Fitting a nanobody to a Shewanella DUF3630 protein

This site on a DUF3630 domain-containing protein from Shewanella poses a mixed chemical problem: a largely hydrophobic helix face lies beside several acidic side chains. A binder has to cover the greasy surface without stranding those charges away from water or a polar partner.

The target sequence: MKLLSAKLDPAALSIVIQAEVDFEQFEQFAEPLAAALDCDIRERQWGADRHQWLLNFEGSPLWLHYEFYGDICWISTDSANELDVLAFLLTLLAPHIQTA

The starting nanobody: QWQLVESGGGLVQAGGSLRLSCTASGFTISSFILGWYRQTAGNEREWVALILTGGRTFYADSVKGRFTISRDNAKNTVYLQMNSLKPEDTAVYYCTAFDVRYTEVGGEYWGQGTPVTVSS

A model of the two together, with the target as the first chain:
Amino acid sequence: MKLLSAKLDPAALSIVIQAEVDFEQFEQFAEPLAAALDCDIRERQWGADRHQWLLNFEGSPLWLHYEFYGDICWISTDSANELDVLAFLLTLLAPHIQTA
Amino acid sequence: QWQLVESGGGLVQAGGSLRLSCTASGFTISSFILGWYRQTAGNEREWVALILTGGRTFYADSVKGRFTISRDNAKNTVYLQMNSLKPEDTAVYYCTAFDVRYTEVGGEYWGQGTPVTVSS
Repeated sequence: MKLLSAKLDPAALSIVIQAEVDFEQFEQFAEPLAAALDCDIRERQWGADRHQWLLNFEGSPLWLHYEFYGDICWISTDSANELDVLAFLLTLLAPHIQTA
Repeated sequence: QWQLVESGGGLVQAGGSLRLSCTASGFTISSFILGWYRQTAGNEREWVALILTGGRTFYADSVKGRFTISRDNAKNTVYLQMNSLKPEDTAVYYCTAFDVRYTEVGGEYWGQGTPVTVSS
């Protein structure tokens, strides 16, 4: 997969991602993304307007979110103690950032 | 001016051990996340080991049980102890330092790399 951008938002405990995402075939985006992050996929939840996948990085749970109407993608943690993990994971996305 | 300098690489026979060191100058490592990456010819750089500011460690599956990352903040140095080395561990090893203030890709510090060759 190719990402347009990825940025750490410390206040939101999230990596905010811009990418072309097919909502109906979300796995085509999310499975390669999880592999790039060296994460296991633990749960796959979805509804009419969103996807929420539970990922695991070496014991640290992460939530991958996509909301269709806002066209918004992000990866979040529940705890500020995991912010260092997000910072590391951001470095793993570098080869996947599309350059203009 | 900042710098990370790796040392301790070299040639070793399979089953052997090496200890890599990486010393920072121009900044103190105590508030940084530190890591080791490696790169083999023709491949992308892959992460090997990570140590968080609080001391929590993570390892890639390919090195678990064989490699140990540690930090000595007083010496401004991060280490990688590599035991039971295999030919597939042959790579250039890089140390890196970063923290959460660098919200975009490319804000991390990198060393120049130290080559490790493991002969069969």

All structures and binding effects here were predicted, not measured. Numbering is sequential along each chain. Changed residues always belong to the binder, and the partners they touch to the target. Each variant was made from and compared with the incumbent, the best design so far.

Variant 1 changed three CDR3 residues: Phe98 to Met, Thr103 to Gln and Val105 to Trp. Phe98 had touched Ala87, Phe88 and Thr91; Thr103, Leu8 and Pro10; and Val105, Leu90 and Ala94. With these changes, the predicted hold loosened greatly. No reliable pose emerged to show why.

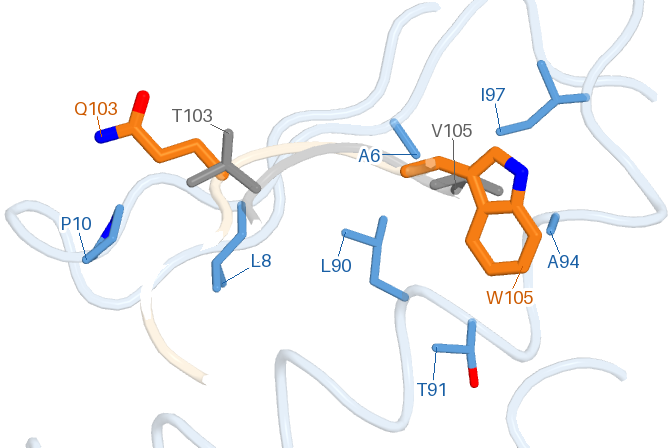
Thr103 to Gln and Val105 to Trp near target Leu8, Pro10 and Leu90, with old side chains gray, new ones orange and target residues blue. Each close-up shows one of several predicted models, with close polar atoms joined by dashes; a bond that most other predictions lack is treated as absent in the text.

Variant 2 changed Thr53 to Arg in CDR2 and Val105 to Pro. Thr53 had hydrogen-bonded to Asp84, while Val105 lay against Leu90 and Ala94. The computed effect was favorable, making this the incumbent. Arg53 formed a salt bridge with Asp84 and Pro105 added Ile97, while binder Thr103 reached Lys7 and binder Glu108 reached Thr91. Proline may have steadied CDR3, but neither change was isolated.

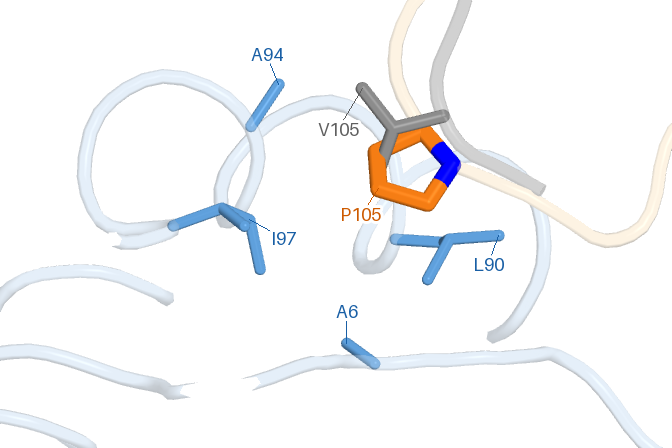
Val105 to Pro near target Ala6, Leu90, Ala94 and Ile97.

Variant 3 combined Ile33 to Asn in CDR1, Thr103 to Tyr and Pro105 to Val. Ile33 had touched Asp84; Thr103, Lys7, Leu8 and Pro10; and Pro105, Leu90, Ala94 and Ile97. Predicted affinity fell. Asn33 hydrogen-bonded to Asp84 and Tyr103 kept a backbone hydrogen bond with Leu8, but lost packing against Lys7, Leu8 and Ile97 may have mattered more.

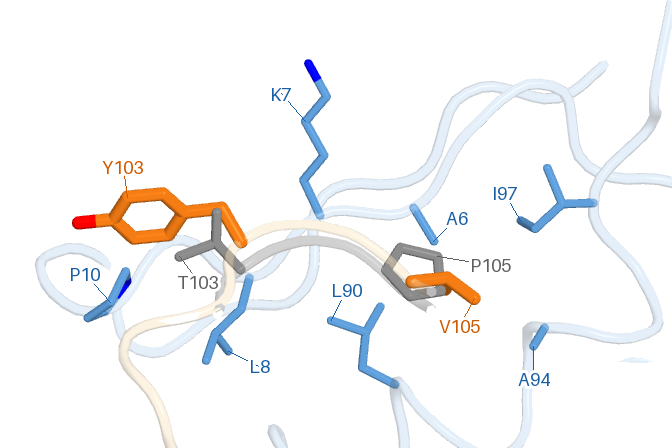
Thr103 to Tyr and Pro105 to Val near target Lys7, Leu8, Pro10 and Ile97.

Variant 4 changed Ile33 to Leu and Arg53 to Lys, both contacts of Asp84. It lost much of its modelled affinity. Leu33 added Phe88, but Lys53 only grazed Asp84, and binder Glu108 left Thr91. Keeping the positive charge was apparently not enough to keep the salt bridge.

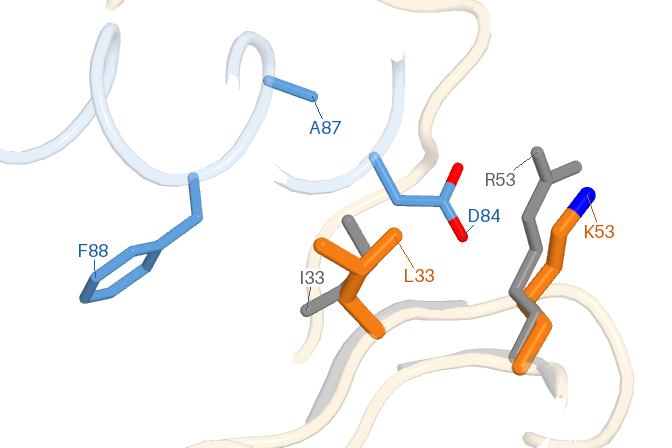
Ile33 to Leu and Arg53 to Lys near target Asp84, Ala87 and Phe88.

Variant 5 changed Leu50 to Ile against Phe88, Thr103 to Tyr beside Leu8, and Pro105 to Trp beside Ile97. These changes were predicted to disfavor complex formation. Ile50 kept Phe88, Trp105 traded Ile97 for Thr91, and Tyr103 again lost packing against Lys7 and Leu8. The large rings probably fitted less snugly.

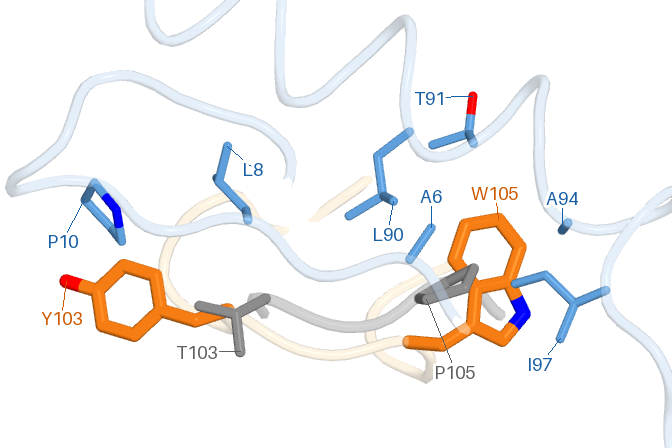
Thr103 to Tyr and Pro105 to Trp near target Leu8, Pro10, Thr91 and Ile97.

Variant 6 changed only Glu108 to Gln, where CDR3 rested on Thr91. It was expected to bind less strongly. Gln108 still touched Thr91, so the contacts did not explain the loss, though the charge may have mattered.

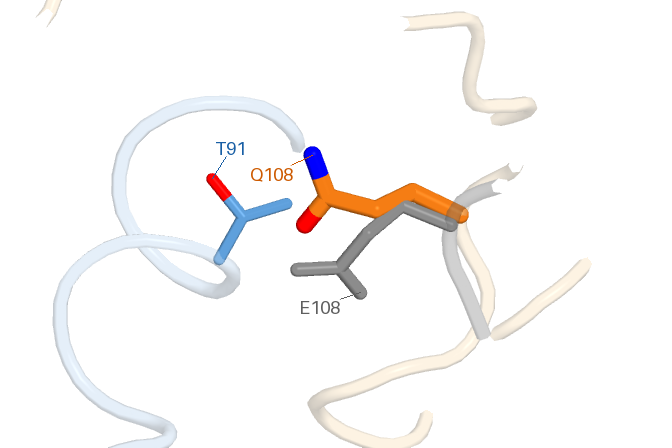
Glu108 to Gln beside target Thr91.

Variant 7 combined Leu52 to Phe, Phe98 to His and Tyr102 to Ser. Leu52, in CDR2, had touched Asp84, Phe98 had covered Ala87 and Thr91, and Tyr102 had brushed Leu8. The predicted hold tightened, and this became the incumbent. Phe52 spread across Asp84, Val85 and Phe88, His98 added a hydrogen bond to the Ala87 backbone, and Ser102 stayed peripheral. Binder Ile33 gained Phe88, although binder Trp47 and Phe58 lost some packing. Better helix coverage and the new bond were plausible contributors.

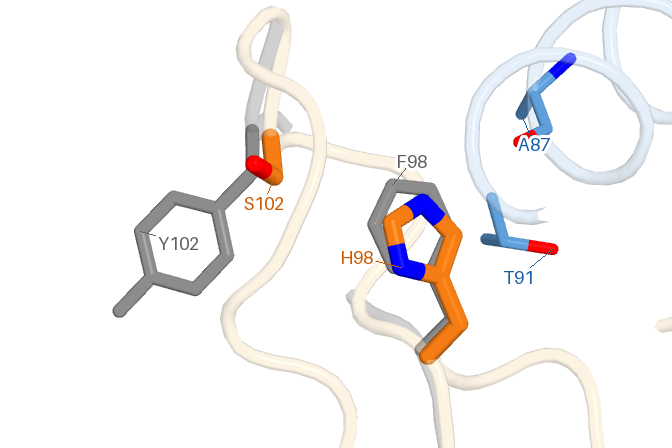
Phe98 to His and Tyr102 to Ser, with target Ala87 and Thr91.

Variant 8 changed Ile33 to Asn alone, replacing a contact with Asp84 and Phe88. The computed effect was strongly unfavorable. The complex could not be modelled with confidence, so lost hydrophobic packing was only a possible cause.

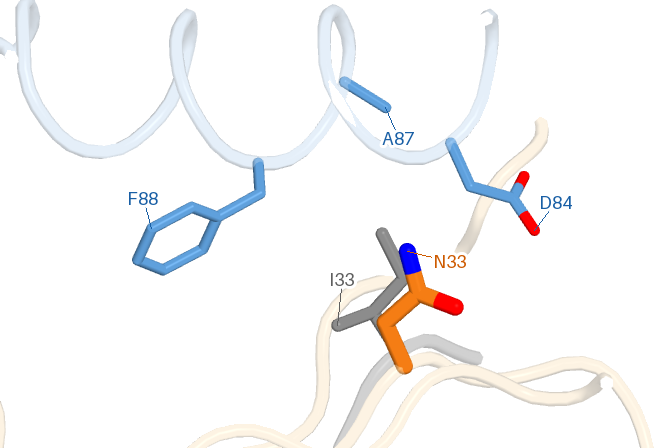
Ile33 to Asn near target Asp84, Ala87 and Phe88.

Variant 9 changed Arg53 to Tyr and Val100 to His. Arg53 had paired with Asp84, which Val100 only skimmed. Predicted affinity dropped sharply. Neither new ring made much contact, and the salt bridge disappeared, along with binder His98's hydrogen bond and binder Ile33's contact with Phe88. The bulk may have disturbed how the loops sat on the helix.

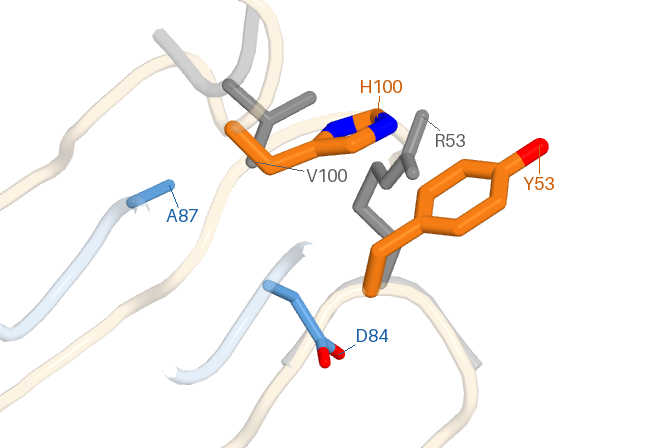
Arg53 to Tyr and Val100 to His near target Asp84 and Ala87.

Variant 10 changed Arg53 to Thr, replacing Asp84's salt-bridge partner with the starting residue. It gained modelled affinity and became the incumbent. Thr53 made no lasting contact, but binder Arg56 gave up its hydrogen bond to Ser60 and paired with Asp84 as well as Glu82. A small neighbor probably let one arginine serve both acids.

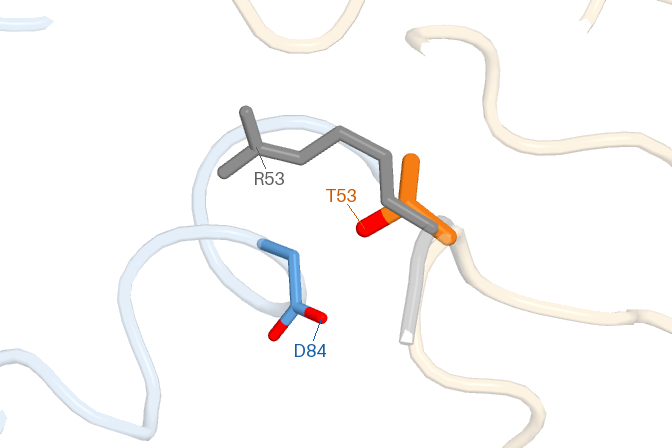
Arg53 to Thr beside target Asp84.

Variant 11 combined Leu50 to Phe, Phe52 to Tyr and Ser102 to Asp. Leu50 and Phe52 had shared Phe88, while Ser102 brushed Leu8 and Leu90. The set was predicted to disfavor binding. Phe50 kept Phe88, but Tyr52 retained only Asp84, and binder Ile33 lost both its contacts. Crowding around Phe88 was a plausible cause.

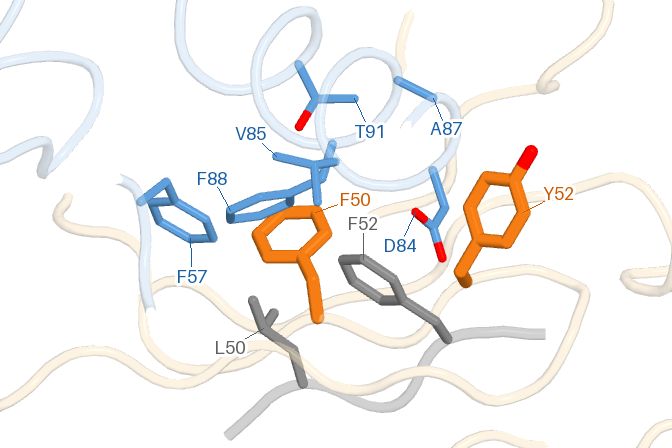
Leu50 to Phe and Phe52 to Tyr near target Phe57, Asp84, Val85 and Phe88.

Variant 12 changed Ser102 to Trp, at that light contact with Leu8 and Leu90. It was expected to bind about as strongly, and the incumbent stayed. Tryptophan hardly engaged either residue, suggesting that this position faced mostly solvent.

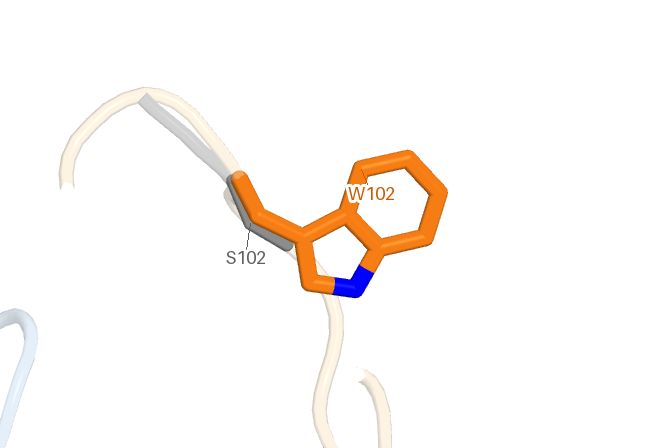
Ser102 to Trp, with no target residue close enough to draw.

Variant 13 changed Ile33 to Leu alone, against Asp84 and Phe88. With leucine present, the predicted hold loosened. Leu33 kept only Phe88, and binder His98 lost its bond to Ala87. Since the two side chains are isomers, shape probably made the difference.

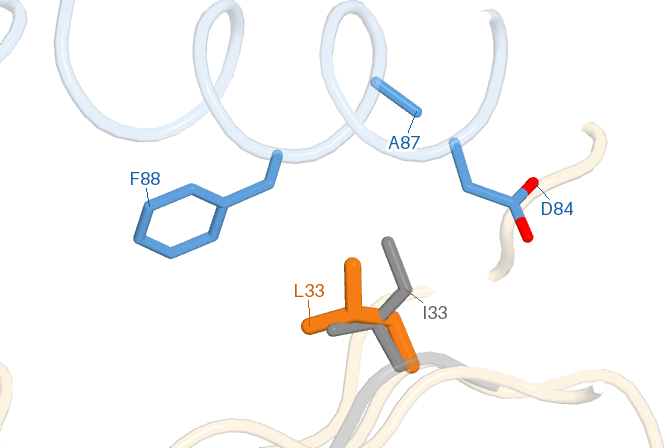
Ile33 to Leu near target Asp84, Ala87 and Phe88.

Variant 14 changed Phe52 to Arg and His98 to Leu. Phe52 had covered Asp84, Val85 and Phe88, and His98 had bonded to Ala87. The computed effect was heavily unfavorable. Arg52 bonded to the Asn81 backbone and paired with Glu82 and Asp84, but binder Arg56 lost Asp84. Leu98 added Phe88 but could not hydrogen-bond. The new charge pairs apparently did not repay those losses and the missing aromatic packing.

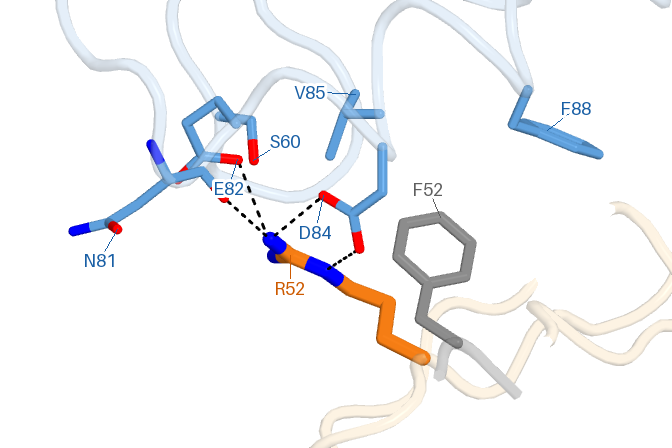
Phe52 to Arg near target Asn81, Glu82, Asp84, Val85 and Phe88.

Variant 15 combined Val100 to Ile, Glu104 to Trp and Glu108 to Tyr. Val100 had grazed Ala87, Glu104 had formed a salt bridge with Lys7, and Glu108 had touched Thr91. Predicted affinity was greatly reduced. No dependable pose was found, though removing Lys7's charge partner may have contributed.

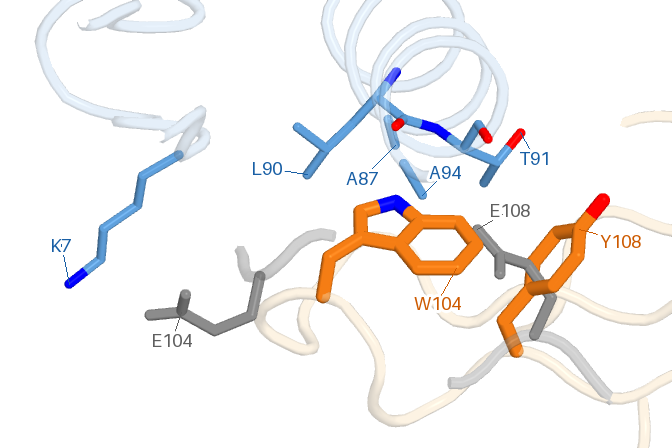
Glu104 to Trp and Glu108 to Tyr, laid onto the incumbent's pose near target Lys7, Leu90 and Thr91.

Variant 16 combined Ile33 to Asn, Pro105 to Val and Gly107 to Lys. Ile33 had touched Asp84 and Phe88; Pro105, Leu90, Ala94 and Ile97; and Gly107, nothing consistently. It roughly kept its modelled affinity and was not carried forward. Asn33 bonded to the Asp84 backbone, Val105 kept proline's partners and added Ala6, and Lys107 stayed free. Binder His98 lost its hydrogen bond, but binder Asp61 no longer sat near the like charge of Glu58. Gains may have offset losses, so the cost of Asn33 seemed to depend on context.

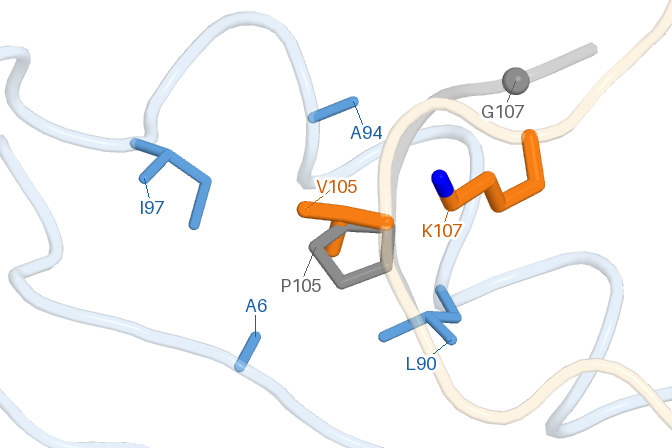
Pro105 to Val and Gly107 to Lys, with target Ala6, Leu90, Ala94 and Ile97.

Variant 17 changed Ile33 to Val, Phe52 to Arg and Glu108 to Gln. The first two had shared Asp84 and Phe88, and Glu108 had touched Thr91. The set was predicted to strongly disfavor complex formation. Without a trustworthy pose, no contact explanation was available.

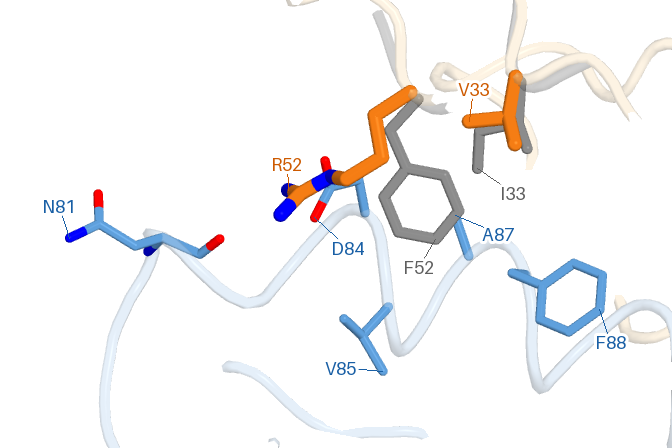
Ile33 to Val and Phe52 to Arg, laid onto the incumbent's pose near target Asp84, Val85 and Phe88.

Variant 18 changed His98 to Phe at Ala87, Thr103 to Tyr beside Lys7 and Leu8, and Glu108 to Gln at Thr91. It was expected to bind less strongly. Phe98 lacked the hydrogen bond, Tyr103 lost Lys7, and binder Arg56 lost Asp84, while Gln108 kept Thr91. Any of the changes could have contributed.

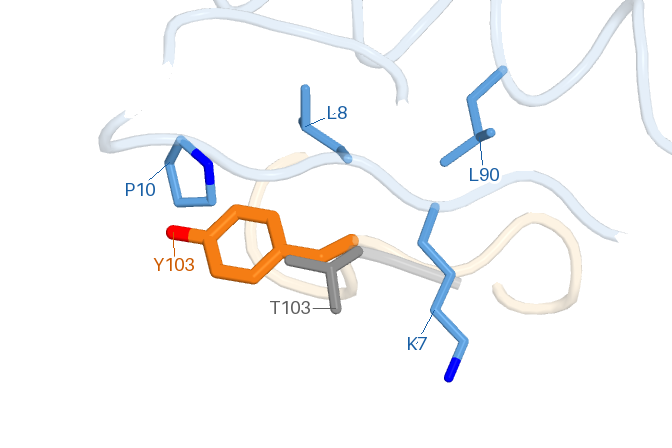
Thr103 to Tyr near target Lys7, Leu8, Pro10 and Leu90.

The best design was variant 10, carrying Leu52 to Phe, Phe98 to His, Tyr102 to Ser and Val105 to Pro. It was predicted to bind far better than the start, with a confidently modelled interface.

Its sequence: QWQLVESGGGLVQAGGSLRLSCTASGFTISSFILGWYRQTAGNEREWVALIFTGGRTFYADSVKGRFTISRDNAKNTVYLQMNSLKPEDTAVYYCTAHDVRSTEPGGEYWGQGTPVTVSS

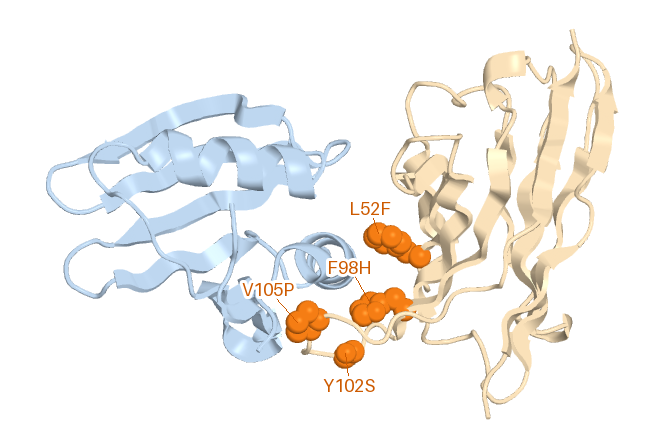
The final complex, with the target pale blue, the binder pale orange and side chains that differ from the start as orange spheres.

Overall, the predictions favored close hydrophobic cover of target Phe88 by binder Ile33, Trp47, Leu50 and Phe52, with His98 offering a hydrogen bond to the helix backbone. In CDR3 they favored compact residues: Thr103 along the target's Leu8 strand, and Pro105 against target Leu90, Ala94 and Ile97. Salt bridges complemented that packing, with binder Arg56 serving Glu82 and Asp84, Lys64 meeting Glu58, and Glu104 meeting Lys7. Binder position 53 ultimately did best as a small threonine, 108 preferred glutamate to glutamine, and 102 tolerated either serine or tryptophan.

The predictions argued against replacing Ile33 on its own. They also disfavored arginine at 52, tyrosine at 103 and tryptophan at 105, although those were only tried alongside other changes.